# Reshaping a nanobody against ribonuclease VapC

The target is the bacterial ribonuclease VapC: MPKTLLDTDILSEYLKGHDRNVIRRAADYARRHGVFTFTSVTVHEIAYGLELKDAPAQLQKALLWLNQNEEITPTAADYLQAATIKATARKQGSIVELPDCLIAAVAIRLGLPLATGNTEDFQAIQRTAVALHIENWRNP

The starting nanobody, numbered sequentially like the target: EVQLVESGGGLVQAGGSLRLSCVASGITDDLFWMAWYRQPPGNERDWVATINDFGINYADSVKGRFTVSRDNAKNTLYLQMNSLEPEDTATYYCWDGWRDIWGQGTLVTVSS

Folding the sequences together gives this model.
Amino acid sequence: MPKTLLDTDILSEYLKGHDRNVIRRAADYARRHGVFTFTSVTVHEIAYGLELKDAPAQLQKALLWLNQNEEITPTAADYLQAATIKATARKQGSIVELPDCLIAAVAIRLGLPLATGNTEDFQAIQRTAVALHIENWRNP
Amino acid sequence: EVQLVESGGGLVQAGGSLRLSCVASGITDDLFWMAWYRQPPGNERDWVATINDFGINYADSVKGRFTVSRDNAKNTLYLQMNSLEPEDTATYYCWDGWRDIWGQGTLVTVSS
């Protein structure tokens, strides 16, 4: 199992603990790699969701745990690549949002496969960028 | 070898309460990722609740009625079930998510 970039959907599910397939794969991954890898975009989205739920104790625990892992901050180059991805997808008839485009740009720059349960949006991104490999951790 | 054993199931009237226990044996680490699932007769296994280091999460159908707790000194996971309804009738399983290990289950029957 190679080093893998986790998207927000997968990491949020890992924190929630509901999807058995995600938890099992995440546990196997953590035993081999020691830490998870994700972007600052994902940290933002998890924090936003917990703020929206008024769950400050859960938020504090989540942020402390996230800080023990590998957080990748998108670069200016990642934003420019995300703009190209977003524009190309739009010209091909697909609407993809900036967070997903940024996560994809980071995965491409680092040469990492992307773990996601939201394959539809990332498949639209794949059609714009040949180097993105997707794994669906919600599958058995 | 790590094993999970559920207990505390039985027959109870609607509105009653039960406390289920899940004892882990053969482990040297803390219980990190634990969950309760239930399988109603003739149905698939449904998620009930998860306890981990980030908090406790419940299925909507049991919120406010069920409470999960754990005692790491005893390697035991608990499920306190209050205000039981006939639709809570199921075999209840504990699951260690970190090790992907299931208990054998304990039957809960809620009569009207």

All structures and binding outcomes here are computer predictions rather than measurements.

## Position 33 and the neighbouring loops

Problem: Does Trp33→Gln, in CDR1, raise, lower or preserve predicted binding?

Solution: It raises it. Tryptophan packs against target Tyr14 and Ile23. Glutamine keeps the Ile23 contact and hydrogen-bonds to the Tyr14 backbone, while binder Trp98 gains contact with target Ala30. A flexible amide seems to suit this partly polar spot better than a bulky ring. This variant becomes the parent sequence.

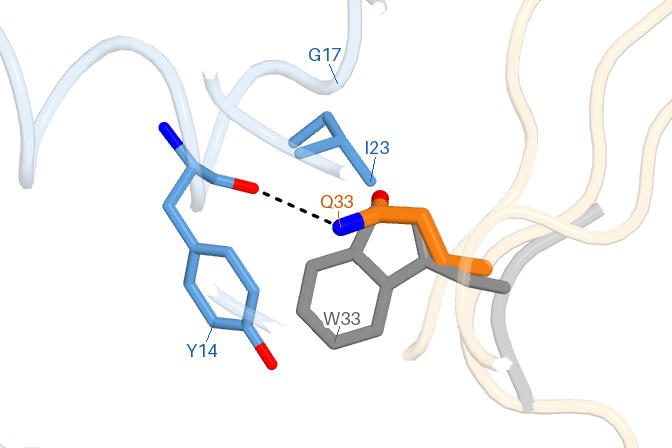
Trp33→Gln beside target Tyr14, Gly17 and Ile23, with the old side chain gray, the new one orange and target residues blue. Dashes in these pictures mark polar contacts in a single prediction; only those that persist from model to model count as bonds in the text.

Problem: True or false: with Gln33→Glu, Asn52→Trp and Gly55→Pro, predicted binding falls below that of the parent sequence.

Solution: True, far below. No reliable pose emerges. Gln33 and CDR2's Asn52 normally hydrogen-bond to the target backbone at Tyr14 and Leu15, while Gly55 makes no steady contact. Charge, bulk and stiffness arrive together, so this trial cannot separate their effects.

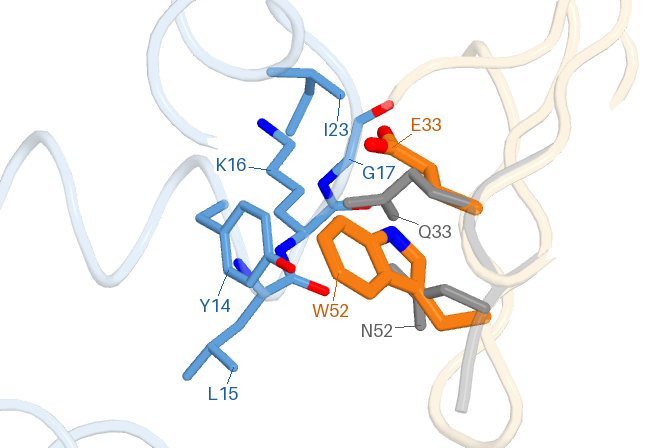
Asn52→Trp and Gln33→Glu overlaid on the parent's pose, near target Tyr14, Leu15 and Ile23.

Problem: How do Gln33→Leu, Phe54→Tyr and Asp100→Gly affect the modelled bound state?

Solution: They greatly destabilise it, leaving no dependable pose. Three interactions are at stake: Gln33's hydrogen bond, CDR2 Phe54's packing against target Tyr14, Leu15 and Trp65, and CDR3 Asp100's salt bridges to target Arg20 and Arg24. Any could matter.

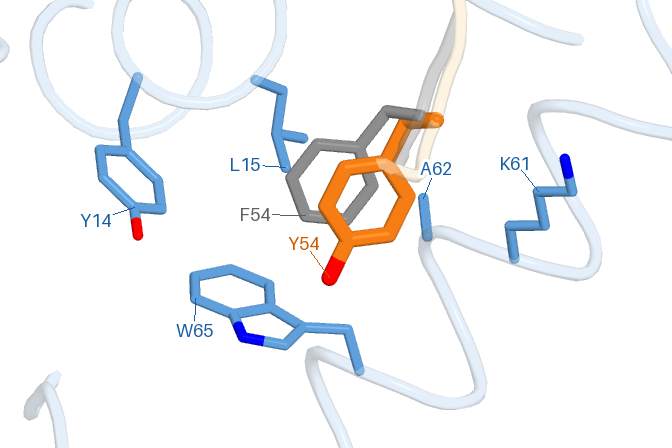
Phe54→Tyr overlaid on the parent's pose, near target Tyr14, Leu15 and Trp65.

Problem: Does Gly55→Tyr, in CDR2, give better predicted affinity than the parent sequence?

Solution: No, much poorer. Where glycine has no steady partner, tyrosine reaches target Leu15 and Leu50, and binder Phe54 gains target Lys61. Added contacts don't explain a loss; perhaps the loop needs a backbone shape that glycine adopts most easily.

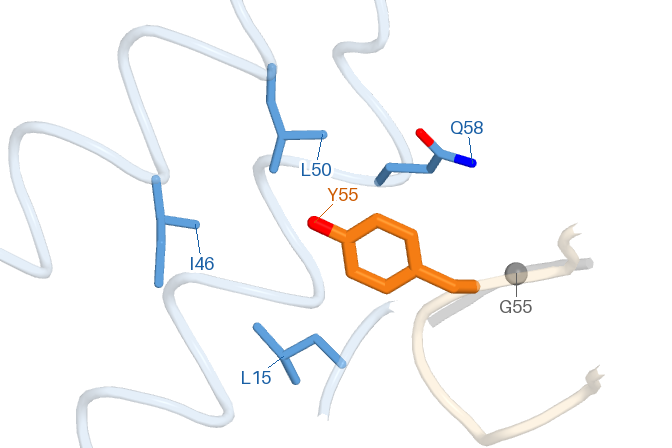
Gly55→Tyr near target Leu15, Ile46, Leu50 and Gln58.

Problem: Going by the predictions, should Gln33→Leu on its own be avoided?

Solution: Yes, predicted binding drops sharply. The model cannot place the binder with confidence. Leucine could suit target Ile23, but its side chain cannot hydrogen-bond to the Tyr14 backbone. This change is damaging even without its two earlier companions.

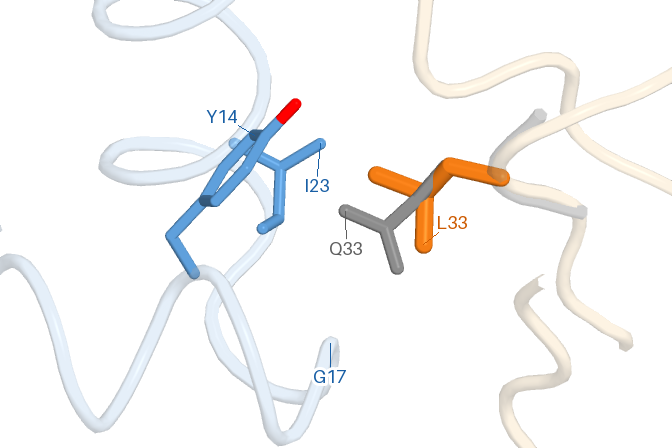
Gln33→Leu overlaid on the parent's pose, beside target Tyr14, Gly17 and Ile23.

Problem: Do Thr50→Ser, Asn52→Gly and Asp100→Thr raise, lower or preserve predicted binding?

Solution: They lower it greatly, and no convincing pose remains. In the parent, CDR2's Thr50 packs against target Gly17 and hydrogen-bonds to its backbone. Serine drops a methyl group there, glycine removes Asn52's amide, and threonine erases the charge facing target Arg20 and Arg24. The individual costs are unknown.

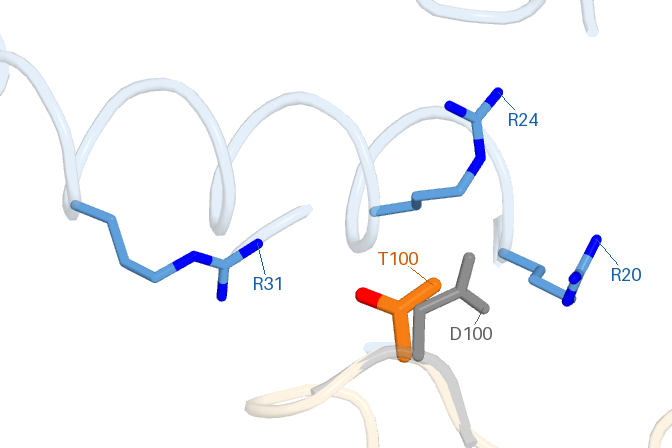
Asp100→Thr overlaid on the parent's pose, near target Arg20, Arg24 and Arg31.

Problem: True or false: with Gly55→Pro alone, the binder is predicted to bind less well than the parent sequence.

Solution: True, much less well. The pose becomes uncertain, although Gly55 has no steady contact to lose. Proline restricts the backbone, and with tyrosine also faring badly, CDR2 probably depends on glycine's freedom to turn.

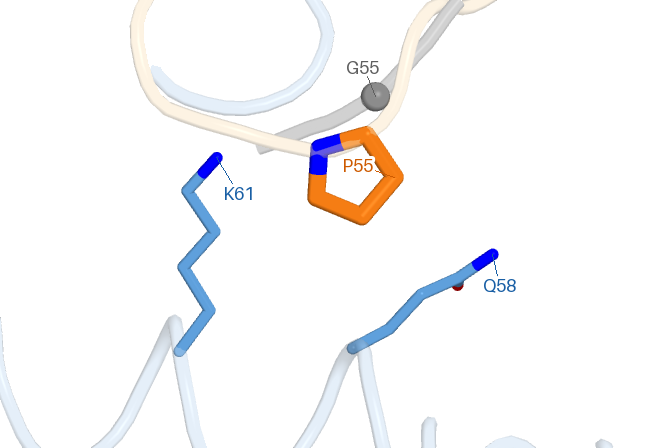
Gly55→Pro near target Gln58 and Lys61.

## The rim of the interface

Problem: How does Asp30→Arg, in CDR1, affect the modelled bound state?

Solution: It stabilises it. Neither side chain steadily touches the target, though the binder's framework Trp47 gains packing against target Lys16. The contacts offer no direct explanation, but the charge reversal may shift how the loop sits. Arg30 joins the parent sequence.

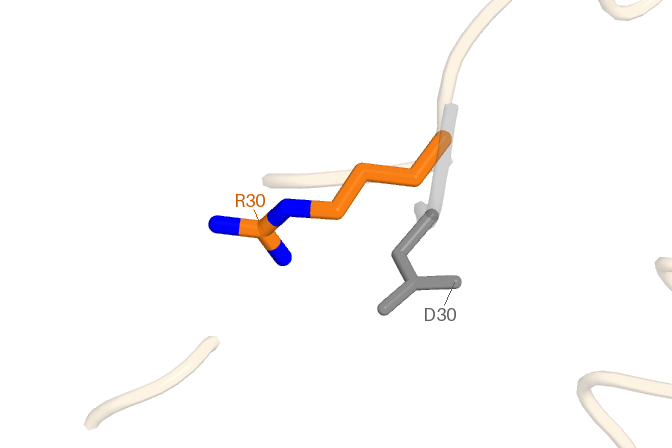
Asp30→Arg, with no target residue close enough to draw.

Problem: Does Asn57→Asp, in CDR2, give better predicted affinity than the parent sequence?

Solution: No, poorer. Asparagine packs against target Lys16 and hydrogen-bonds to its backbone. Aspartate instead packs and hydrogen-bonds with target His18, and binder Trp47 loses Lys16 too. Aspartate lacks the amide's hydrogen-bond donor, which may be why it changes partners.

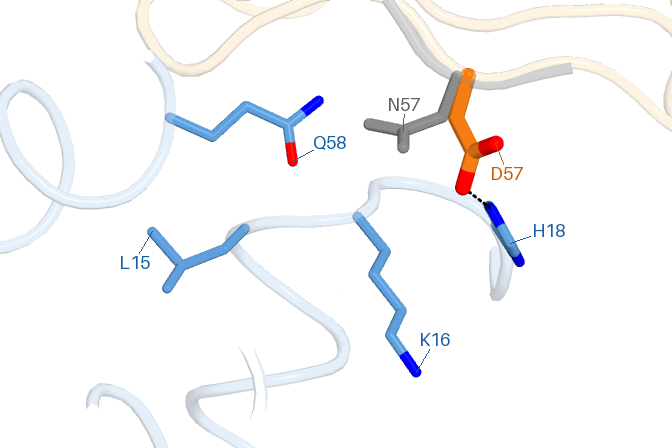
Asn57→Asp near target Leu15, Lys16, His18 and Gln58.

Problem: Going by the predictions, should the combination of Leu31→Asn, Ile56→Thr and Arg99→Tyr be avoided?

Solution: No, it boosts predicted binding. These positions lie in CDR1, CDR2 and CDR3 respectively. Of the old residues, only Ile56 grazes the target, at Gln58, and none of the new ones makes steady contact.

The effect looks indirect: binder Phe32 now packs against target Tyr14, Ile23 and Ala27. That hydrophobic contact may outweigh the loss of binder Tyr37's hydrogen bond to the target His18 backbone and of Trp47's contact with target Lys16. No single change can be credited, and all three enter the parent sequence.

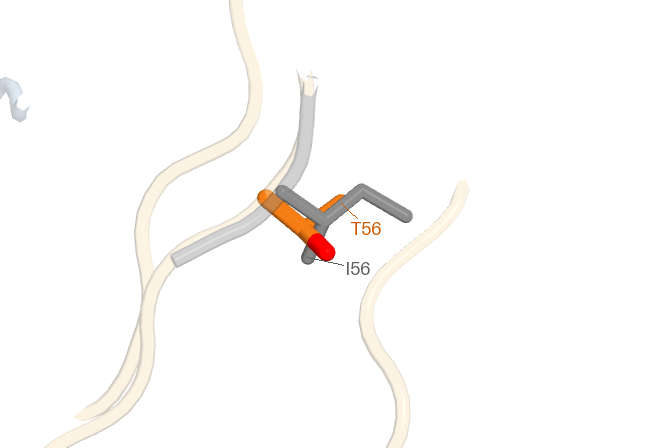
Ile56→Thr, with no target residue within drawing range.

## Along the target's backbone

Problem: Does Asn52→Asp raise, lower or preserve predicted binding?

Solution: It lowers it steeply, with no trustworthy pose. Asn52 probably donates its hydrogen bond to the carbonyl of target Leu15. Aspartate is almost the same size, but would present a negative charge to that oxygen.

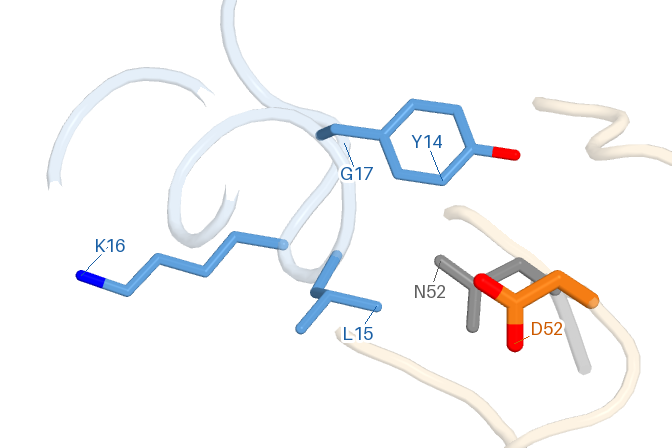
Asn52→Asp beside target Tyr14, Leu15, Lys16 and Gly17.

Problem: True or false: with Gln33→Val, predicted binding is weaker than for the parent sequence.

Solution: True, far weaker. Valine still packs against target Ile23, but the hydrogen bond to the Tyr14 backbone disappears, as does binder Asn57's packing against target Lys16. As with leucine, hydrophobic character seems a poor substitute for the amide.

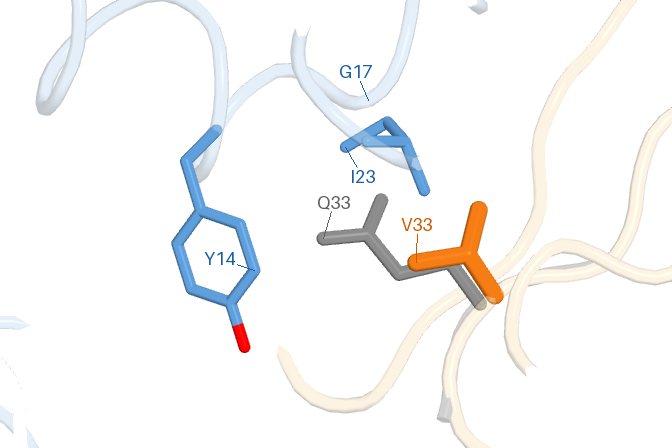
Gln33→Val beside target Tyr14, Gly17 and Ile23.

Problem: How does Thr50→Lys affect the modelled bound state?

Solution: It severely destabilises it, and the model settles on no clear pose. Threonine fits closely against target Gly17, offering a hydroxyl to its backbone. A long, charged lysine probably cannot fit the same space.

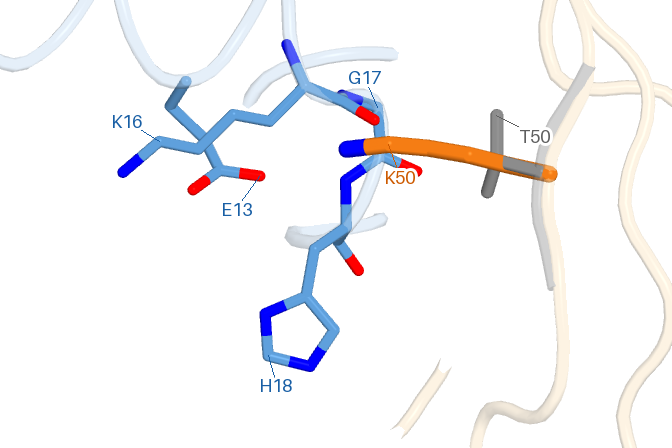
Thr50→Lys overlaid on the parent's pose, near target Glu13, Lys16, Gly17 and His18.

## CDR2 beside the target's Leu15 and Trp65

Problem: Does Asp53→Trp give better predicted affinity than the parent sequence?

Solution: No, about equal. Aspartate only brushes target Lys61, whereas tryptophan packs against target Leu15 and Trp65. Binder Gln33 adds packing on target Tyr14, and Phe54 reaches target Leu50 and Gln58. However, binder Phe32 loses its contacts with target Tyr14, Ile23 and Ala27. The gains and losses appear to cancel, and the parent keeps Asp53.

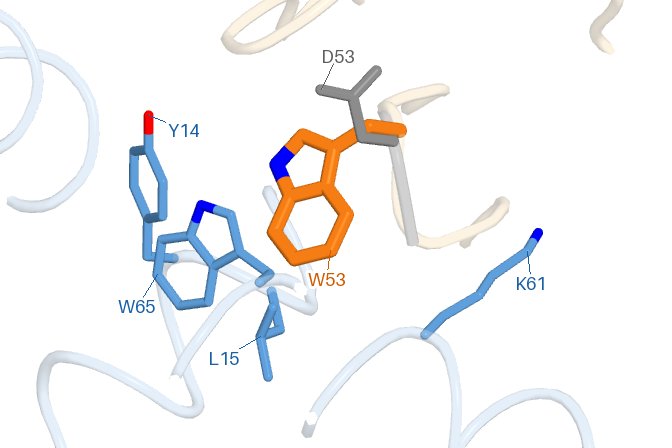
Asp53→Trp near target Tyr14, Leu15, Lys61 and Trp65.

Problem: Going by the predictions, should Asn52→Tyr be avoided?

Solution: Yes, predicted binding falls a long way, and the pose is unresolved. A large ring is unlikely to reproduce asparagine's short reach to the target Leu15 backbone. Together with the aspartate result, this suggests that both size and hydrogen bonding matter here.

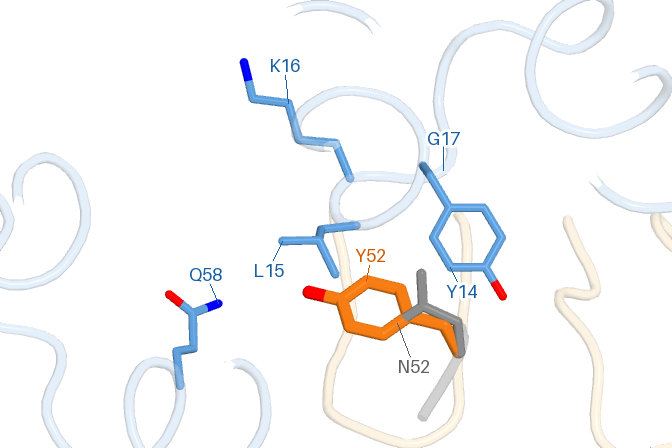
Asn52→Tyr overlaid on the parent's pose, near target Tyr14, Leu15 and Lys16.

Problem: Do Arg30→Ile, Phe54→Tyr and Asn57→Gln raise, lower or preserve predicted binding?

Solution: They lower it substantially. Binder position 30 still makes no steady contact. Tyr54 keeps target Leu15 but exchanges Tyr14 and Trp65 for Lys61 and Ala62. The longer Gln57 packs against target Lys16 without the backbone hydrogen bond. Losing the aromatic partners or that bond could each contribute, but this trial isolates neither.

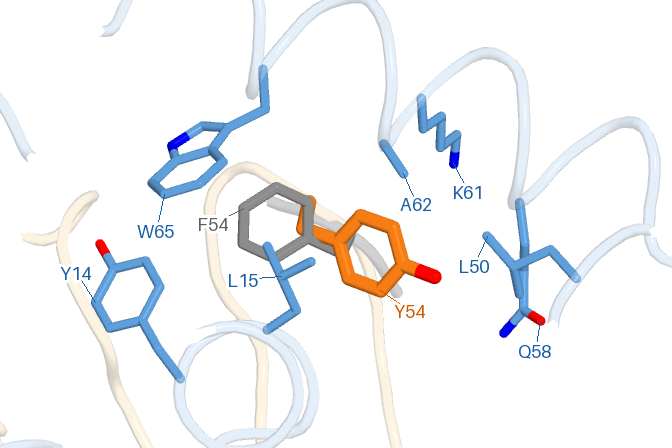
Phe54→Tyr near target Tyr14, Leu15, Lys61, Ala62 and Trp65.

## The whole interface

The best design carries Asp30→Arg, Leu31→Asn, Trp33→Gln, Ile56→Thr and Arg99→Tyr. It is predicted to bind far better than the starting nanobody, with a confidently modelled interface.

Its sequence is: EVQLVESGGGLVQAGGSLRLSCVASGITDRNFQMAWYRQPPGNERDWVATINDFGTNYADSVKGRFTVSRDNAKNTLYLQMNSLEPEDTATYYCWDGWYDIWGQGTLVTVSS

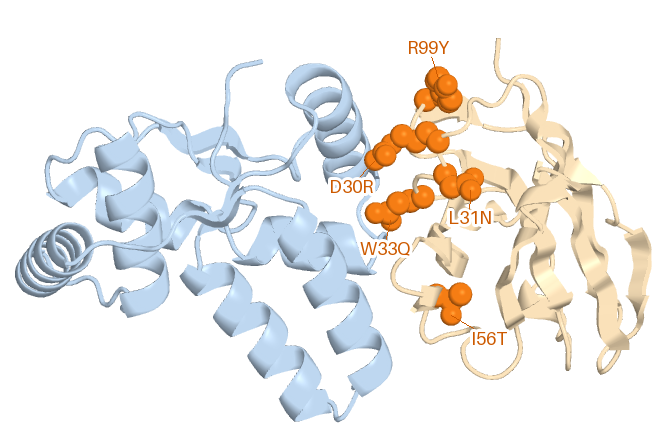
The final complex, with the target pale blue, the binder pale orange and side chains that differ from the start as orange spheres.

The predictions favor compact, neutral, polar side chains along the target backbone from Tyr14 to Gly17, where a helix gives way to a loop. Binder Gln33 hydrogen-bonds to Tyr14, Asn52 to Leu15, Asn57 to Lys16 and Thr50 to Gly17.

Aromatic residues surround this core. Binder Phe32 covers target Tyr14, Ile23 and Ala27, Phe54 meets Tyr14, Leu15 and Trp65, and Trp47 rests on His18. Along the target's next helix, binder Trp95, Trp98 and Trp102 pack between Arg20 and Arg31, and Asp100 forms a salt bridge with Arg20. These roles rest mainly on modelled contacts, since none of these positions is changed alone.

The predictions disfavor hydrophobic residues at binder position 33, aspartate at 52 or 57, bulk at 50 or 52, and replacing Gly55. Extra contacts alone do not guarantee a gain, so the safer course is to keep the backbone hydrogen bonds and vary the loop positions around them.